The target is a DUF6876 domain-containing protein from Acetobacter orientalis.

Target sequence: MIKLNELAQYTGSEHFYLYNGNLVLTDGIRYLMDNGCAWLIDIIVSVRGLPAIQAEDFEAWTLTVDLETHTAKVIATDGDKGDGAVTLYRQNIEYTDCPVKELKLYVSREGHRKTIMLNSEY

Starting binder: MKEIIEAFKRLKEKHPDKKYQKILSVYIEVLENLEKYMKDEDQIEVLENNMKRKLKKIEKLIQ

Modelled complex:
Amino acid sequence: MIKLNELAQYTGSEHFYLYNGNLVLTDGIRYLMDNGCAWLIDIIVSVRGLPAIQAEDFEAWTLTVDLETHTAKVIATDGDKGDGAVTLYRQNIEYTDCPVKELKLYVSREGHRKTIMLNSEY
Amino acid sequence: MKEIIEAFKRLKEKHPDKKYQKILSVYIEVLENLEKYMKDEDQIEVLENNMKRKLKKIEKLIQ
């Protein structure tokens, strides 16, 4: 299970892990996958072929969890400031036992690959 | 890919635990996105294998 005090320690990444030929994961993302949130990375991977996502060099992903109902929403934007952010993808999550109210991830193009990271690792 | 999606849908319909029905809905949407948007076989294979393993794990919990 994710613990906020452990999550907060991921402020940069020492190691990088190849998921496939186009996608790289950080230490913080491995922590999420090892602690019950692999399904969130599965969602991010499942939409890599979306034209709107392929066009972006940067994606801001937010998971918002209702801890009382065990439901959540996932939203990806282009990260534009203020009122200019464009929604790239949205999904309602019917059930999650994720123990934190919010997770913020970035996906950023770095060379010919994109890296998924925690916002704190940017 | 269609066969895996149908297997997940059948398991959702018959699973006695509503929590797992809801979890299966999340994975069904993942697979439908993959079928619809992903063309690269290497990228499909990694996620598809992960989903097959999840299906088997959930099926065993019914027993």
């Amino acid at each position: 299970m994710i613990k906020l005090n452990e999550l907060a320690q991921y402020t940069g990444s020492e190691h990088f892990y190849l998921y496939n030929g186009n996608l790289v994961l950080t230490d913080g993302i491995r922590y999420l996958m090892d602690n019950g949130c692999a399904w969130l990375i599965d969602i991010i991977v499942s939409v890599r072929g979306l034209p709107a996502i392929q066009a972006e060099d940067f994606e801001a992903w937010t998971l918002t969890v209702d801890l009382e109902t065990h439901t959540a929403k996932v939203i990806a934007t282009d990260g534009d400031k203020g009122d200019g952010a464009v929604t790239l993808y949205r999904q309602n999550i019917e059930y999650t036992d994720c123990p934190v109210k919010e997770l913020k991830l970035y996906v950023s193009r770095e060379g010919h690959r994109k890296t998924i990271m925690l916002n704190s690792e940017y | 890919m269609k066969e895996i999606i149908e297997a997940f849908k059948r398991l959702k319909e018959k699973h006695p635990d509503k929590k797992y029905q809801k979890i299966l809905s999340v994975y069904i949407e993942v697979l439908e996105n993959l079928e619809k948007y992903m063309k690269d076989e290497d990228q499909i294979e990694v996620l598809e294998n992960n989903m097959k393993r999840k299906l088997k794990k959930i099926e065993k919990l019914i027993q």

Every structure and binding effect described here is a computational prediction, not a measurement.

## Trial 1

Q: What does V46→F + M51→F, in the binder's third helix, do to the starting design?

A: Predicted affinity decreases sharply. Binder V46 originally rests against target Y19, and binder M51 against target D42. The variant has no reliable placement, so its contacts are unknown. Two rigid rings may be too bulky here. The starting design remains the running best.

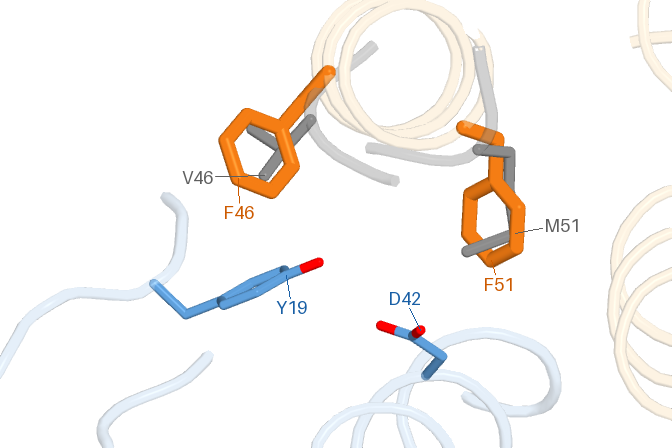
V46→F + M51→F overlaid on the earlier pose near target Y19 and D42, with old side chains gray, new ones orange and target residues blue. The close-ups each come from a single predicted structure, whose polar contacts are dashed; only those that persist from model to model count as bonds in the text.

## Trial 2

Q: How does K19→L + Y37→V, in the second helix, fare?

A: It underperforms badly in silico and is dropped. In the running best, binder K19 lies against target Y95, and binder Y37 covers target G49 and L50. The variant cannot be placed with confidence. Losing lysine's charge or tyrosine's broad ring could be responsible.

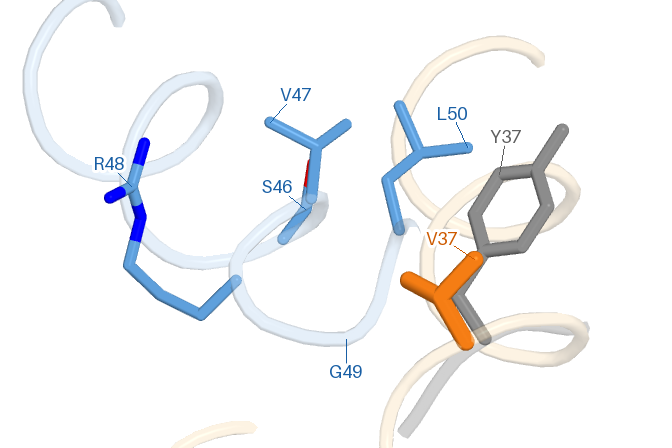
Y37→V overlaid on the earlier pose, beside target S46 through L50.

## Trial 3

Q: What follows from K22→F + L34→F, both in the second helix?

A: The variant comes out far behind in the prediction. Binder F22 keeps lysine's neighbors, target E94 and Y95. L34 only grazed target S46, whereas F34 reaches target V47, G49 and L50. But the binder moves: its K19 and I23 leave target Y95, and its E29 loses a hydrogen bond to target Q91. New contacts, including a salt bridge from binder K19 to target D97, apparently do not compensate.

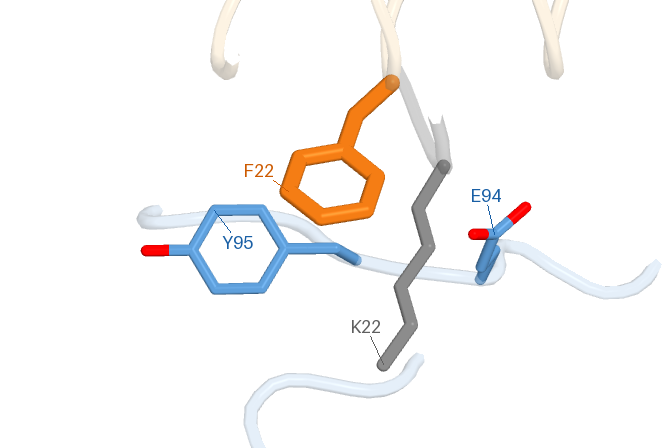
K22→F with target E94 and Y95.

## Trial 4

Q: What happens with I23→P + S25→D in that same helix?

A: Predicted affinity decreases steeply, and no dependable pose emerges. Before the change, binder I23 leans on target Y95 and binder S25 skims target E94. Proline lacks the backbone hydrogen a helix needs, and aspartate brings negative charge near a glutamate, so either is a plausible cause.

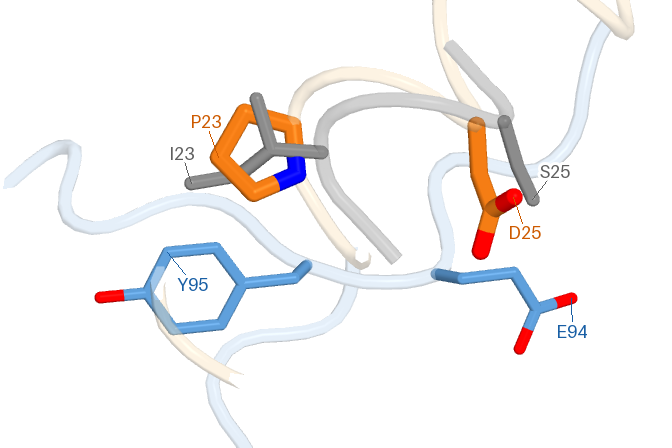
I23→P + S25→D near target E94 and Y95.

## Trial 5

Q: How does E29→A + L47→F, one change in each of the two helices, compare with the running best?

A: It underperforms in silico. Binder E29 hydrogen-bonds to target Q91, which the short alanine hardly reaches. Binder L47 sits against target D42, V45 and S46, and F47 keeps D42 and V45 but loses S46. Contact thins at both sites, and the trial cannot separate their effects.

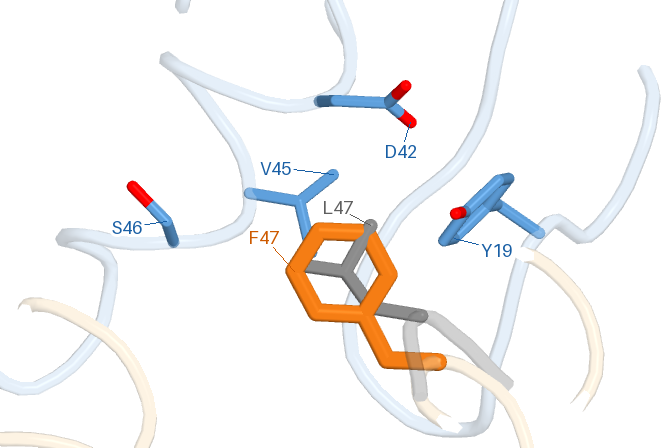
L47→F with target Y19, D42, V45 and S46.

## Trial 6

Q: What is the effect of V26→L + V30→N, a turn apart in the second helix?

A: Predicted affinity decreases greatly. Binder V26 contacts target I93, while L26 meets target W39 and I43 instead. Binder V30 nestles among target D42, I43 and S46, but N30 retains only S46. Binder M51 also loses target D42. Valine is compact and branches next to the backbone, a shape that may fit better than these longer replacements.

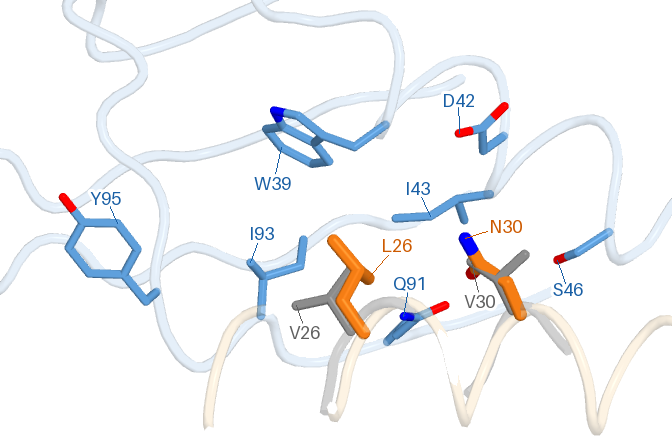
V26→L + V30→N among target W39, D42, I43, S46, Q91, I93 and Y95.

## Trial 7

Q: Where does K22→V + L47→M leave the design?

A: Far behind in the prediction, without a trustworthy pose. Binder K22 had stretched along target E94 and Y95, and binder L47 had met target D42, V45 and S46. Like phenylalanine earlier, valine removes a positive charge near E94. That may matter, though the more flexible methionine could also contribute.

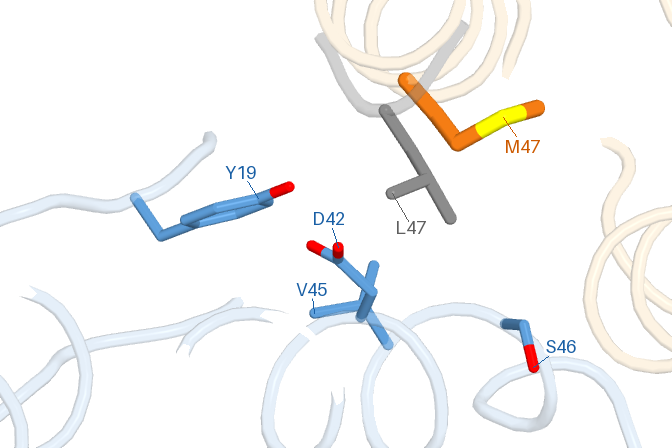
L47→M overlaid on the earlier pose, near target Y19, D42, V45 and S46.

## Trial 8

Q: What does Y37→H + Q43→L do, late in the second helix and early in the third?

A: Predicted affinity is essentially unchanged, so the starting design stays the running best. Binder H37 covers target G49 and L50 as tyrosine did, suggesting that a smaller ring can serve. Binder Q43 touched target N22, whereas L43 meets target Y19, N20 and R48, with no evident net benefit.

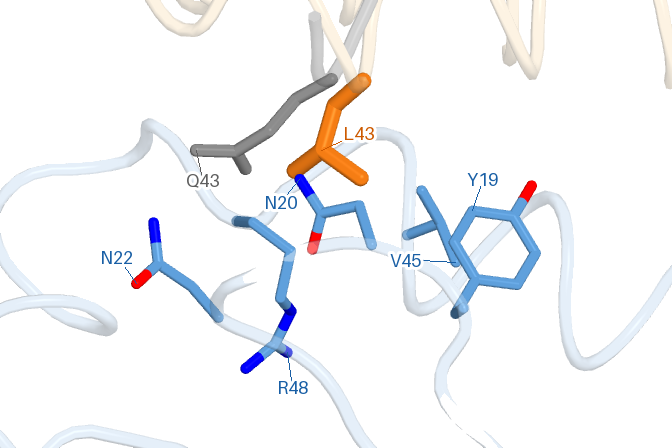
Q43→L with target Y19, N20, N22, V45 and R48.

## Trial 9

Q: What comes of K19→V + Y37→I in the second helix?

A: It underperforms by a wide margin in silico, and its placement is too uncertain to read. As in trial 2, branched aliphatic residues replace both the lysine beside target Y95 and the ring over target G49 and L50. The repeat suggests that at least one of those features matters, without revealing which.

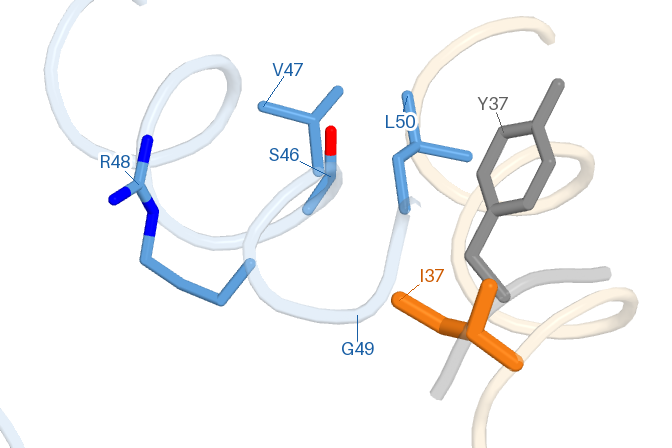
Y37→I beside target S46 through L50.

## Trial 10

Q: How does the binder respond to V30→T + Y37→H, also in the second helix?

A: It outperforms the starting design in silico and becomes the running best. Binder T30 trades valine's contacts with target D42, I43 and S46 for a hydrogen bond to target Q91. Binder H37 now only brushes target L50 and P51.

The binder settles differently: its V26 backbone also bonds to target Q91, and its L34 meets target V47 and L50. Meanwhile, binder E29 loses its bond to Q91 and binder N33 leaves target S46. Threonine keeps valine's shape while adding a hydroxyl, which may explain the gain, although it is never tested without H37.

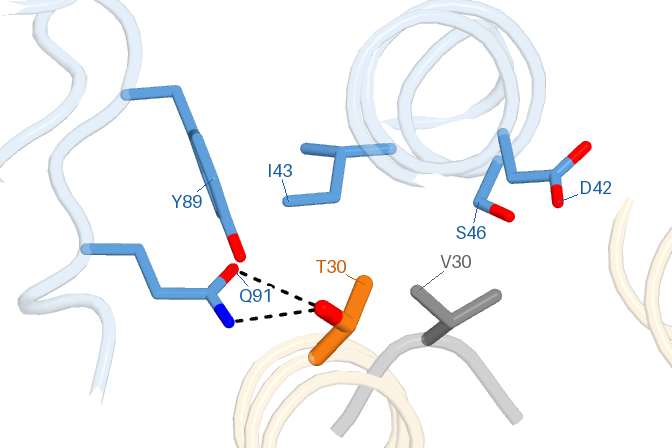
V30→T with target D42, I43, S46, Y89 and Q91.

## Trial 11

Q: Building on that design, what does S25→N + E29→K do in the second helix?

A: Predicted affinity increases, and both changes join the running best. Binder N25 keeps the hydrogen bond that S25 makes to target E94 in the shifted pose, and its larger side chain also rests against that residue. Binder E29 lay against target Q91, while K29 just skirts target Q91 and N92. Closer contact with E94 may help, as may less negative charge nearby, but neither change is isolated.

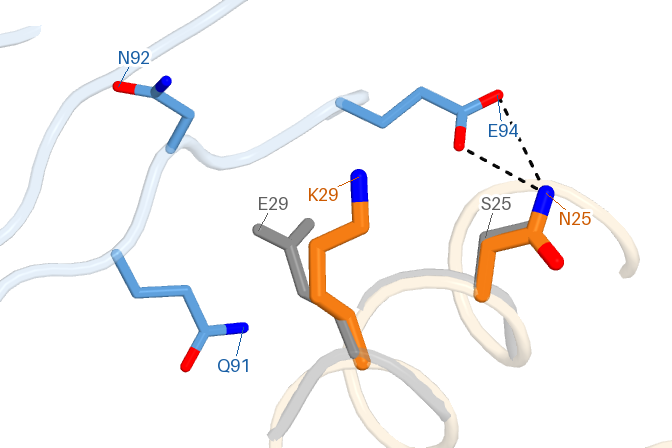
S25→N + E29→K with target Q91, N92 and E94.

## Trial 12

Q: What happens with L34→F + M38→N, in the second helix and the loop after it?

A: The design comes out well behind in the prediction, by a large gap. Binder L34 fits against target S46, V47 and L50, whereas F34 moves to target V45 and S46. Binder N38 replaces methionine's contact with target G49 by hydrogen bonds to the backbone of target S46 and G49. As the binder repositions, its V26 loses target Q91 and I93, and its Y27 loses target W39. Those losses probably outweigh the new bonds.

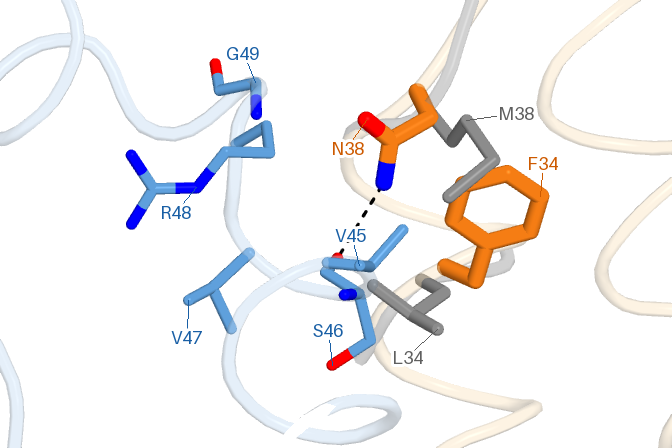
L34→F + M38→N with target V45 through G49, the old binder overlaid on the new pose.

## Trial 13

Q: And if the pairing is L34→F + K54→R, the latter in the third helix?

A: Predicted affinity decreases. Binder R54 preserves lysine's salt bridge to target D42, though with less close contact. Binder F34 again sits by target V45 and S46, the V26 backbone bond to target Q91 disappears, and binder Y27 loses target D42. Every variant carrying F34 shifts and falls behind, suggesting that the ring pushes the helix out of place.

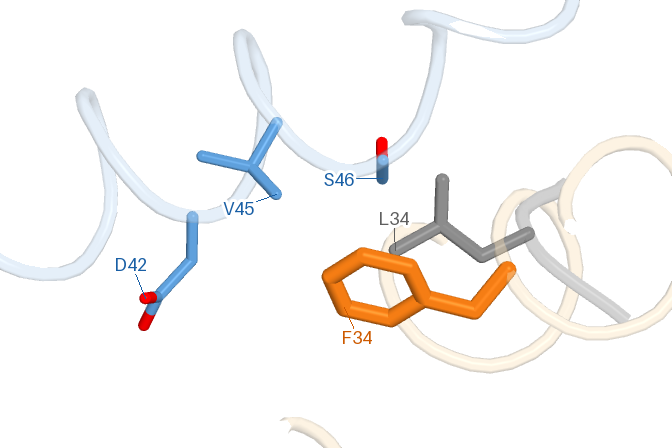
L34→F with target D42, V45 and S46, the old binder overlaid on the new pose.

## Trial 14

Q: How does M38→E + N50→T, in the loop and third helix, turn out?

A: It underperforms heavily in silico. Binder M38 lay against target G49, while E38 has only glancing contact with target L50 and P51. Binder T50 gains a hydrogen bond to target N20, which N50 scarcely reached, and binder T30 and H37 gain contacts too. A charge may suit this largely nonpolar loop poorly, but the contacts do not explain so large a drop.

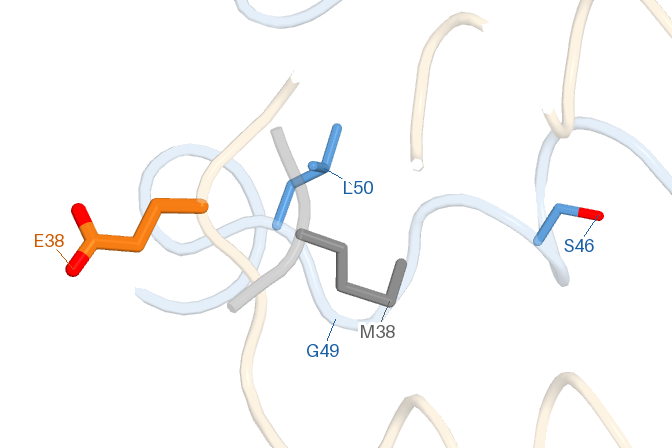
M38→E with target S46, G49 and L50.

## Trial 15

Q: What does V26→F + Q43→N do, in the second and third helices?

A: Predicted affinity decreases drastically, with no credible pose. In the running best, binder V26 touches target I93 and bonds through its backbone to target Q91, while binder Q43 meets target G49. Phenylalanine, like leucine earlier, may be too large for position 26, although shortening Q43 could also hurt.

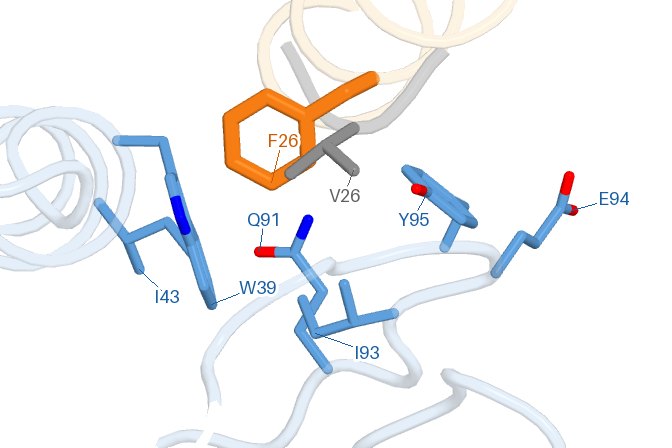
V26→F among target W39, I43, Q91, I93, E94 and Y95.

## Trial 16

Q: What is the result of L47→F + I62→A, both in the third helix?

A: The variant comes out far behind in the prediction and cannot be positioned reliably. Binder L47 rests on target S46 in the running best, while binder I62 has no consistent target contact. The ring may fit poorly, or alanine may weaken the binder's own fold.

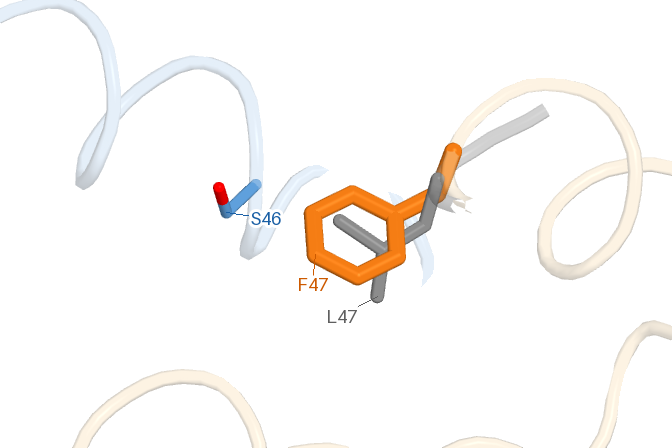
L47→F beside target S46.

## What the target wants

The overall best is the trial 11 design, carrying S25→N + E29→K + V30→T + Y37→H. It outperforms the start in silico, and its interface is predicted with confidence.

Final binder: MKEIIEAFKRLKEKHPDKKYQKILNVYIKTLENLEKHMKDEDQIEVLENNMKRKLKKIEKLIQ

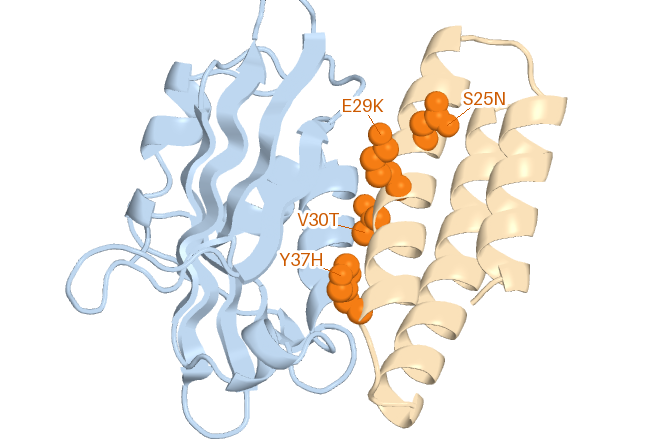
The final complex, with the target pale blue, the binder pale orange and the changed side chains as orange spheres.

The predictions favor a second helix that hydrogen-bonds along the target's Y89 to E94 stretch. That means compact threonine at binder position 30 for target Q91, valine at 26 meeting target I93 and bonding through its backbone to Q91, and asparagines at 25 and 33 for target E94 and Y89. Binder K19, K22 and I23 surround target Y95, and binder Y27 offers a ring to target W39 and a hydrogen bond to target D42. Positive K54 also pairs with D42.

Around target S46 to L50, the predictions favor moderate nonpolar side chains: binder L34, M38 and L47. At the edge, binder D40 bonds to target Q54, while H37 and K29 are accommodated with little direct contact.

The predictions disfavor added bulk at binder positions 26, 34 and 47, proline within the helix, and nonpolar replacements for K19 or K22. Since every change comes paired, these preferences are inferences. Across the trials, a new contact counts for little when established ones are lost, unless the whole helix finds a better seat.